Engineer: What is the target, and where does the binder sit?

Analyst: It is a MarR family transcriptional regulator from Hyphomicrobiales, possibly just one domain. The site is mostly helical, with leucines and phenylalanines flanked by arginines and lysines.

Engineer: Here is the target sequence: MAISRTRTRQPAKAQASRAADEVRDVDYRALAQFRYELRKFVAFSESAARKERLTPQQHQALLSIKGFSKDKPVSVGELAKLLLIRHHTAVELVDRMSRLGLIVRLADPDDRRRSLVRLTAEGERRLRKLSKIHFEELSAVGDALTEMLQHFRRSGSLC

The starting design is a 67-residue minibinder: SEEIRELLRLARGARYFLELALNAHRQMRSEIGDDDPDAEELDEFIEDVERLLELINEAIEAVEGFQ

A model of the two together, with the target as the first chain:
């Protein structure tokens, strides 16, 4: 319901312009804050992995191997696809993680050209420890994102 | 704009990481019973990641709508 004001040449125009400027300011501030929170989360996650003497890529490899080894272990080729890296990079990653005692290679009984990988008990222990470290931060990030999305939706629905 | 492209890159990267985490923790949860001491902690973690993925997916859609 619009309350129509008796004529004035400036106030209606000034009010509409000011309202549009306020919406734009909220949009840009909400976007900047959202980007900042995402950067914080990425930095936190990388720092947490480093405290556990893992590179971020090794952390993601542990997650991938665990999460995709349901009926049979993940192959090195599948790991490369999951991590969006070249096959040779995945082979080097697997070699290093195997030397660190985090994973083991298994021969694929159905295809000798494939190497399968599985977490060791130590690899799983490190992954579970990282999950505990992330727990509190994920809750805080979720709360911050909920607040920022309310601003974002309001801006997108102004029309 | 360059700011929106950077936001999308960060959000898509975070989404990918969270999808990996979700898969891994669902697998961990499936390997234990309900009375395992770790079950509640894993359930809470999984719920937090699911909620965060919903939020990030909504944010990505909204930001893509600006372009």
């Amino acid at each position: 319901m619009a309350i129509s004001r008796t004529r004035t040449r400036q106030p209606a125009k000034a009010q509409a312009s000011r309202a549009a400027d306020e919406v734009r300011d909220v949009d840009y501030r909400a976007l900047a804050q959202f980007r900042y929170e995402l950067r914080k989360f990425v930095a936190f996650s990388e720092s947490a992995a480093r405290k556990e003497r893992l590179t971020p890529q090794q952390h993601q490899a542990l997650l991938s191997i665990k999460g995709f080894s349901k009926d049979k272990p993940v192959s090195v080729g599948e790991l490369a696809k999951l991590l969006l890296i070249r096959h040779h990079t995945a082979v080097e990653l697997v070699d290093r993680m195997s030397r660190l005692g985090l994973i083991v290679r298994l021969a694929d009984p159905d295809d000798r050209r494939r190497s399968l990988v599985r977490l060791t008990a130590e690899g799983e222990r490190r992954l579970r420890k990282l999950s505990k470290i992330h727990f509190e931060e994920l809750s805080a990030v979720g709360d911050a994102l909920t607040e920022m999305l309310q601003h974002f939706r309001r801006s997108g629905s102004l029309c | 704009s360059e700011e929106i492209r950077e936001l999308l890159r960060l959000a898509r990267g975070a989404r990918y990481f969270l999808e990996l985490a979700l898969n891994a923790h669902r697998q961990m949860r499936s390997e234990i019973g309900d009375d395992d001491p770790d079950a509640e902690e894993l359930d809470e973690f999984i719920e937090d990641v699911e909620r965060l993925l919903e939020l990030i997916n909504e944010a990505i859609e909204a930001v893509e709508g600006f372009q």

How do they meet?

Analyst: The binder lays its first and second helices against the site. Every structure and binding outcome here is a model's prediction, with nothing measured in a laboratory.

Engineer: Each step is compared with the best so far, the working design. What does Leu10Lys + Glu58Trp do to the binder?

Analyst: It is predicted to bind more weakly, so the start stays. On the first helix, Leu10 rests against the target's Arg35 and Leu38, whereas lysine only grazes Leu38. On the second, tryptophan keeps Glu58's contact with target Leu149 but loses its salt bridge to Arg153. Binder Glu6 also loses its bridge to target Arg39. Making the binder more positive near arginines may hurt, but neither swap can be blamed alone.

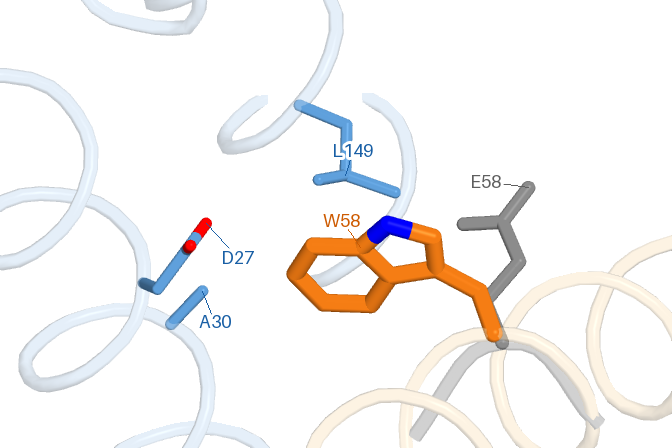
Glu58Trp near target Asp27, Ala30 and Leu149, with the old binder laid onto the new pose, the old side chain gray, the new one orange and target residues blue. Throughout, dashed lines are the polar contacts of just the one model drawn; the discussion ignores those that don't recur across predictions.

Engineer: What about Asn23Ala?

Analyst: That variant is predicted to bind much more tightly and becomes the working design. Asn23, on the first helix, touches the target's Gly67, and alanine adds contact with Phe68. A methyl group probably fits this close approach better than an amide that needs hydrogen-bond partners. Alanine also favors a helix.

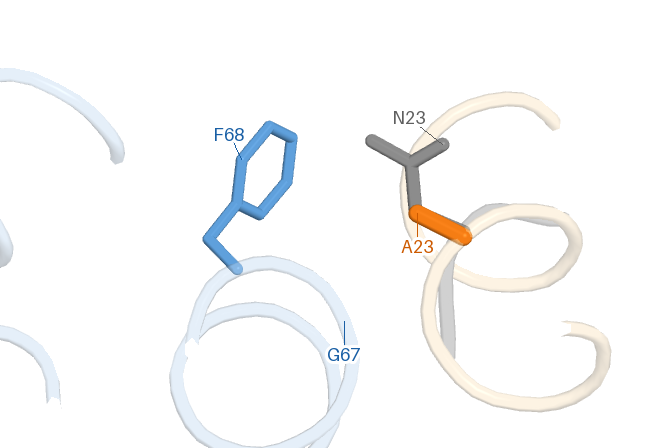
Asn23Ala beside target Gly67 and Phe68.

Engineer: And next door, Ala24Val?

Analyst: Predicted binding is far weaker, so alanine stays. Ala24 nestles against the target's Leu63 and Lys66. With valine, the binder cannot be placed reliably, leaving no new contacts to interpret. The likely trouble is a branched side chain in a space sized for a methyl group.

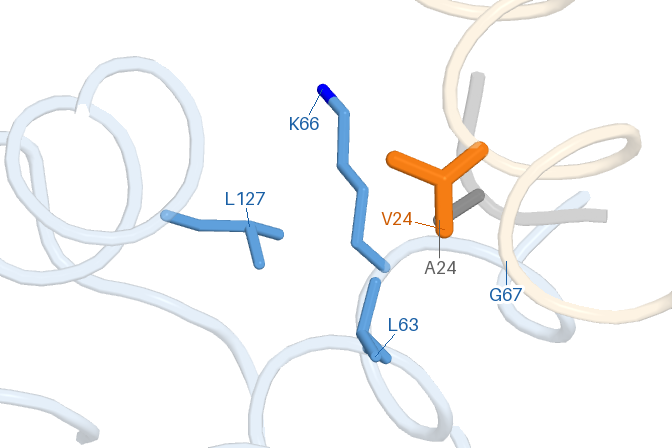
Ala24Val with target Leu63, Lys66, Gly67 and Leu127.

Engineer: How does Leu20Asn fare?

Analyst: It is predicted to bind more weakly and is dropped. In the working design, this first-helix leucine spans the target's Gln60, Leu63 and Phe68, while asparagine keeps only Leu63. Binder Gln27 gains a hydrogen bond to the backbone of target Ser69, apparently too little to offset the lost coverage.

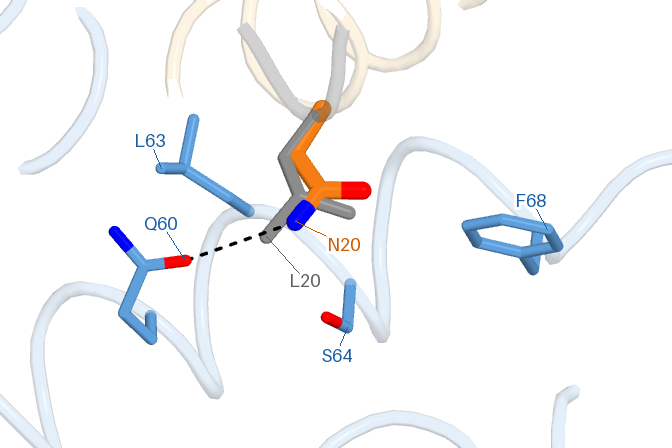
Leu20Asn among target Gln60, Leu63, Ser64 and Phe68.

Engineer: What happens with Phe66Asn, at the end of the second helix?

Analyst: Predicted binding is about the same, and the swap is not kept. The ring lies against the target's Leu31, whereas asparagine just brushes Leu158. Other contacts along the helix come and go, suggesting that the interface can adjust to losing this ring.

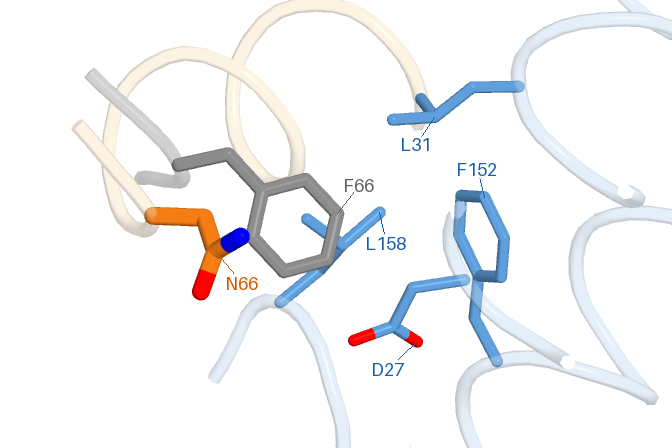
Phe66Asn near target Asp27, Leu31, Phe152 and Leu158.

Engineer: And Gln27Ile + Asp38Glu, one on each helix?

Analyst: Together they weaken predicted binding, so neither carries forward. Isoleucine keeps Gln27's contact with the target's Lys66 and adds Gly67 and Lys70. Glu38 forms a salt bridge with target Arg128, which Asp38 hardly reaches. However, binder Glu41 and Leu42 lose their hold on that arginine, so the new bridge may simply displace useful contacts. This step cannot separate the swaps.

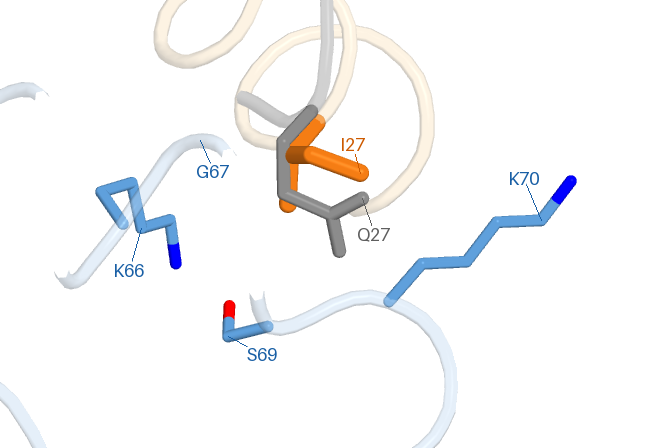
Gln27Ile beside target Lys66, Gly67, Ser69 and Lys70.

Engineer: What does Leu52Arg give?

Analyst: A design predicted to bind much more weakly, so leucine remains. Midway along the second helix, Leu52 meets the target's Leu138 and Val141. Arginine still touches Leu138 and hydrogen-bonds to its backbone, but loses Val141. That bond probably cannot repay the cost of putting a charge on a nonpolar patch.

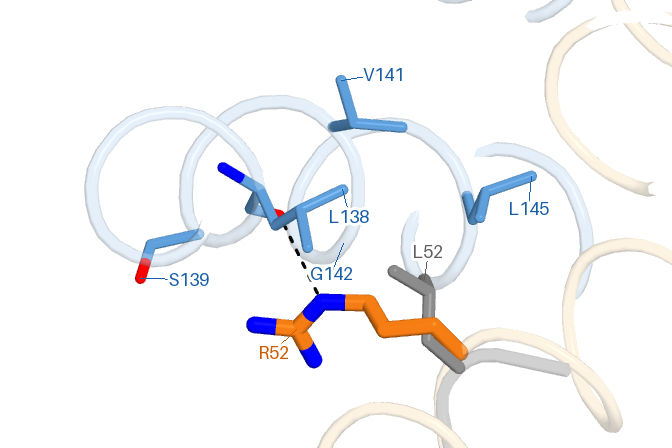
Leu52Arg with target Leu138, Ser139, Val141, Gly142 and Leu145.

Engineer: How about Leu10Asp?

Analyst: This one is predicted to bind more tightly, and the swap joins Ala23 in the working design. Leucine lies against the target's Arg35, Leu38 and Arg39. Aspartate gives up Leu38, stays against both arginines and forms a salt bridge with Arg35, as binder Glu6 now does too. Matching the charge here seems worth more than nonpolar contact.

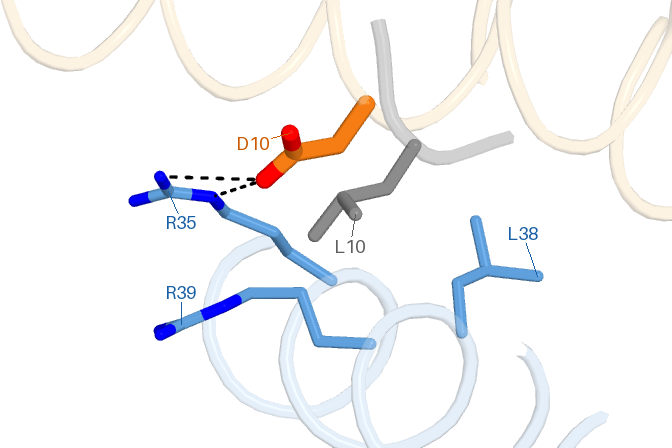
Leu10Asp beside target Arg35, Leu38 and Arg39.

Engineer: And Asp10Tyr at the same position?

Analyst: Binding is predicted to be far weaker, so Asp10 stays. Tyrosine touches the target's Arg35 and Leu38 but loses the salt bridge and the contact with Arg39. That supports the inference that a small acid suits this spot better than a large neutral side chain.

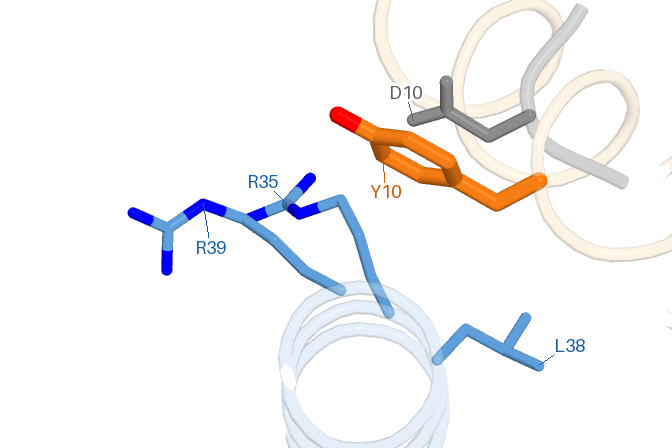
Asp10Tyr with target Arg35, Leu38 and Arg39.

Engineer: What comes of Leu20Phe?

Analyst: The variant is predicted to bind more weakly and is set aside. Leucine now contacts the target's Gln60 and Leu63. The ring keeps Gln60 and reaches Ser64, Phe68 and Leu82, but leaves Leu63. Contacts also slip at binder Asp10 and Leu55, so the extra bulk may shift how the binder sits.

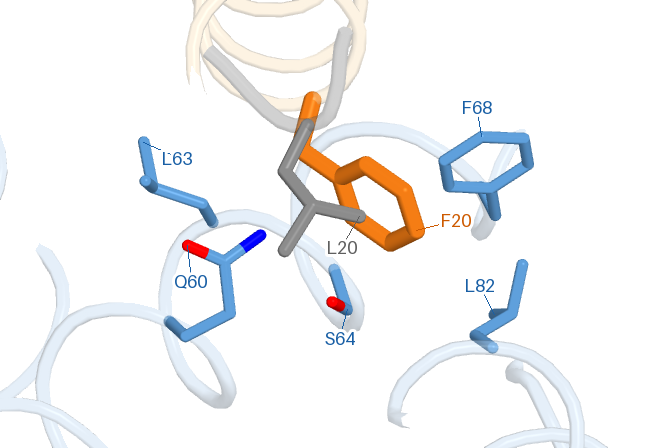
Leu20Phe among target Gln60, Leu63, Ser64, Phe68 and Leu82.

Engineer: And Ala62Ile?

Analyst: It leaves predicted binding essentially unchanged, and alanine is retained. Either residue, late in the second helix, touches the target's Leu158. The larger side chain finds no new partner.

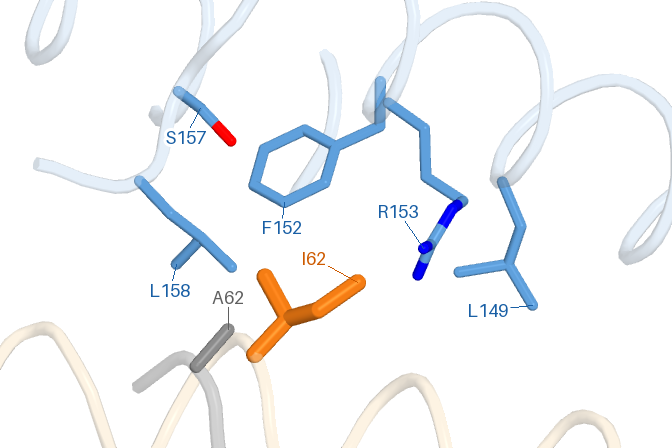
Ala62Ile near target Leu149, Phe152, Arg153, Ser157 and Leu158.

Engineer: What about Ala14Phe + Asp48Leu?

Analyst: With both, the binder is predicted to bind more tightly, and they enter the working design. On the first helix, Ala14 scarcely reaches the target's Leu38, whereas phenylalanine settles among Leu38, Phe41, Leu138 and Val141. On the second, Asp48 only skims target Phe135, Leu138 and Ser139, and leucine sits firmly against them. Both plausibly cover underused hydrophobic surface, though their separate shares are unknown.

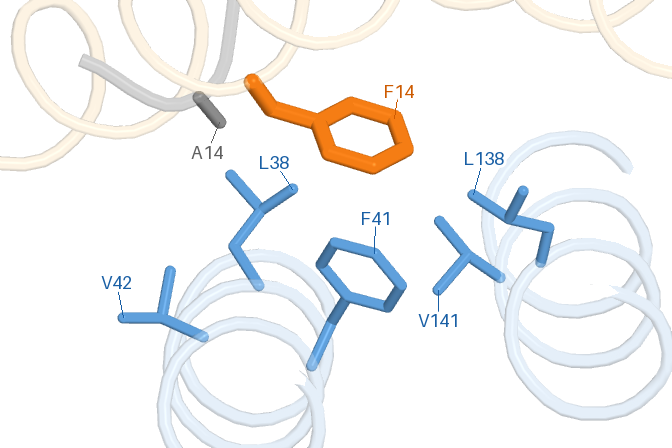
Ala14Phe among target Leu38, Phe41, Val42, Leu138 and Val141.

Engineer: How does Glu6Asp + Phe45Val compare?

Analyst: It is predicted to bind about as tightly, and the working design stands. Early in the first helix, Glu6 bridges to the target's Arg35, while the shorter aspartate has no lasting contact. On the second helix, valine trades Phe45's contacts with target Ser131 and Leu138 for Phe135. The contacts do not clearly explain why these losses cost so little.

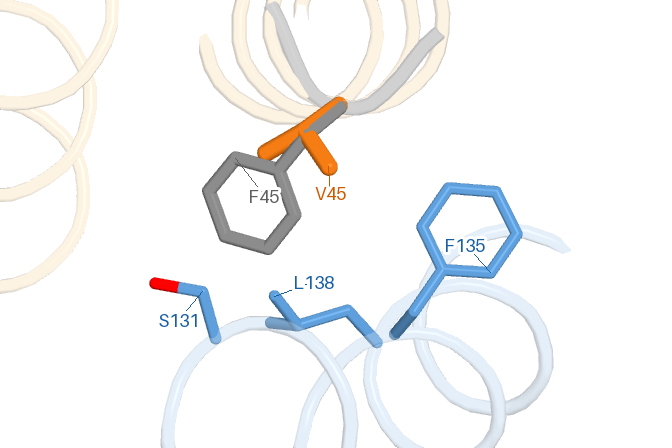
Phe45Val beside target Ser131, Phe135 and Leu138.

Engineer: What does Ala21Ser do?

Analyst: Predicted binding hardly moves, so alanine stays. At this first-helix position, both residues only graze the target's Leu63, and the added hydroxyl gains no hydrogen bond to the target.

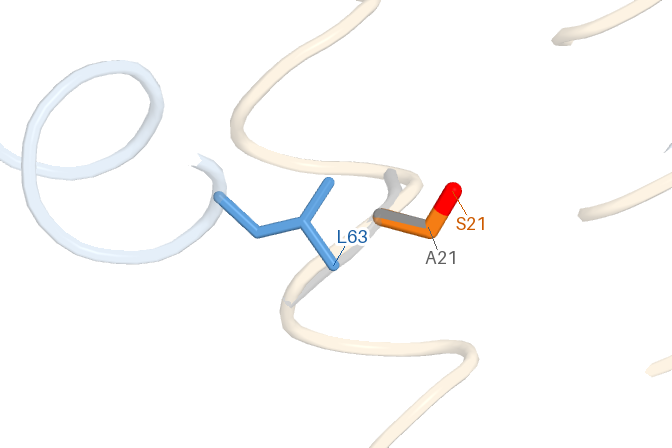
Ala21Ser near target Leu63.

Engineer: And Glu6Asp + Asp38Gln?

Analyst: There is no appreciable change in predicted binding, and neither is adopted. This time Asp6 preserves the salt bridge to the target's Arg35. Glutamine turns Asp38's faint contact with target Arg128 into a hydrogen bond, which may add little because water competes for such polar groups.

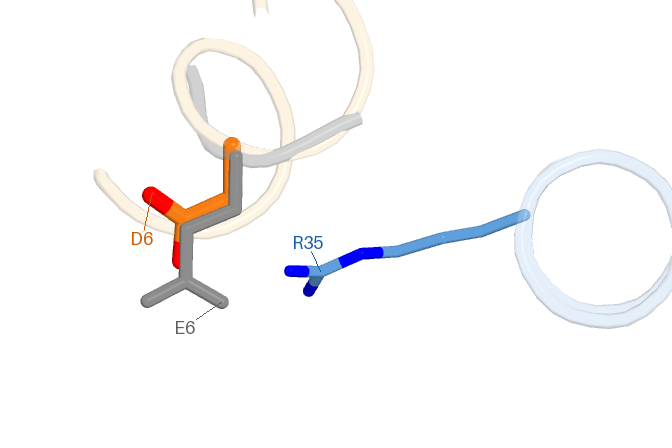
Glu6Asp beside target Arg35.

Engineer: What happens with Leu20Glu?

Analyst: It is predicted to bind about equally well, so leucine is kept. Leu20 here lies against the target's Leu63 and Phe68. Glutamate loses Leu63, keeps Phe68 and hydrogen-bonds to Ser64, which may compensate. Taken with asparagine and phenylalanine, this suggests that reach and fit matter more here than hydrophobicity alone.

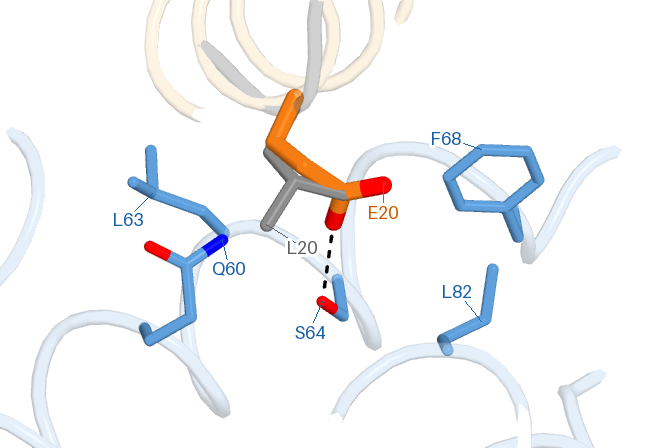
Leu20Glu among target Gln60, Leu63, Ser64, Phe68 and Leu82.

Engineer: And Ala24Gln + Leu48Ile?

Analyst: That design is predicted to bind far more weakly, and both swaps are dropped. Glutamine keeps Ala24's contacts with the target's Leu63 and Lys66, adding Leu127 and a hydrogen bond to Ser131. Isoleucine holds target Phe135 but loses Leu138 and Ser139, and binder Glu41 loses its bridge to target Lys132. Crowding at position 24 would fit the valine result, but poorer coverage at 48 could also be responsible.

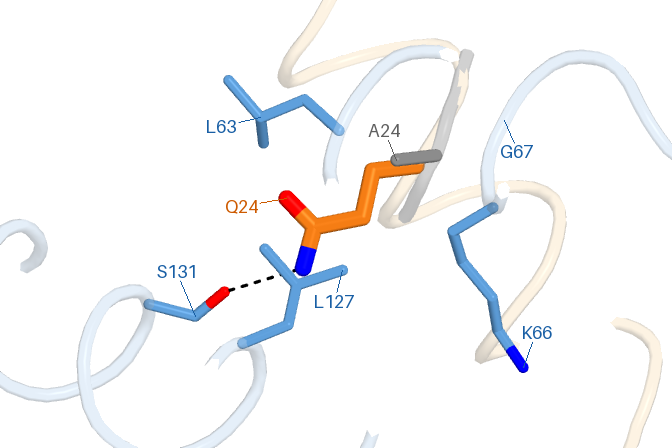
Ala24Gln with target Leu63, Lys66, Gly67, Leu127 and Ser131.

Engineer: Which design ranks best overall?

Analyst: The one carrying Leu10Asp + Ala14Phe + Asn23Ala + Asp48Leu. It is predicted to bind much more tightly than the start, with a confidently modelled interface.

Its sequence is: SEEIRELLRDARGFRYFLELALAAHRQMRSEIGDDDPDAEELDEFIELVERLLELINEAIEAVEGFQ

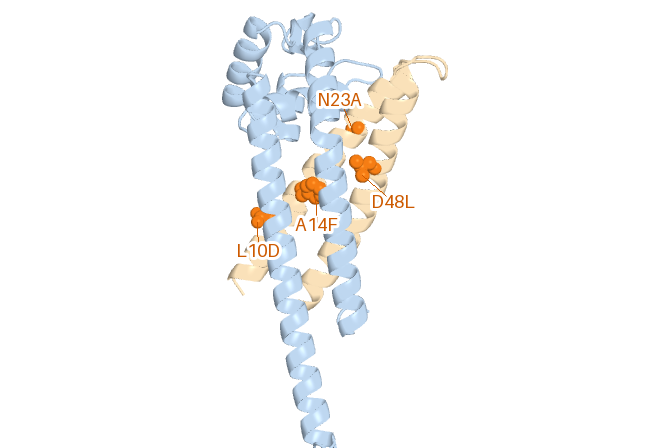
The whole final complex, with the target pale blue, the binder pale orange and side chains that differ from the start as orange spheres.

Engineer: So what does this target want from a binder?

Analyst: The predictions favor a nonpolar center, with binder Phe14, Leu48 and Leu52 covering the patch around the target's Leu138, although the evidence for the first two is joint. Binder Leu7, Phe17 and Leu55 extend the modelled nonpolar contacts, but no swap probes them. Beside target Arg35, a small acid is favored at binder position 10. Where the first helix passes target Leu63 through Phe68, alanine is favored at 23 and 24, and leucine or glutamate at 20. Binder positions 6, 21, 45, 62 and 66 tolerate the swaps tried, without gain.

The predictions argue against arginine at 52, larger side chains at 24, asparagine at 20 or 23, and aromatic rings at 10 or 20. They also discourage adding a hydrogen bond or salt bridge at the expense of contacts that already fit.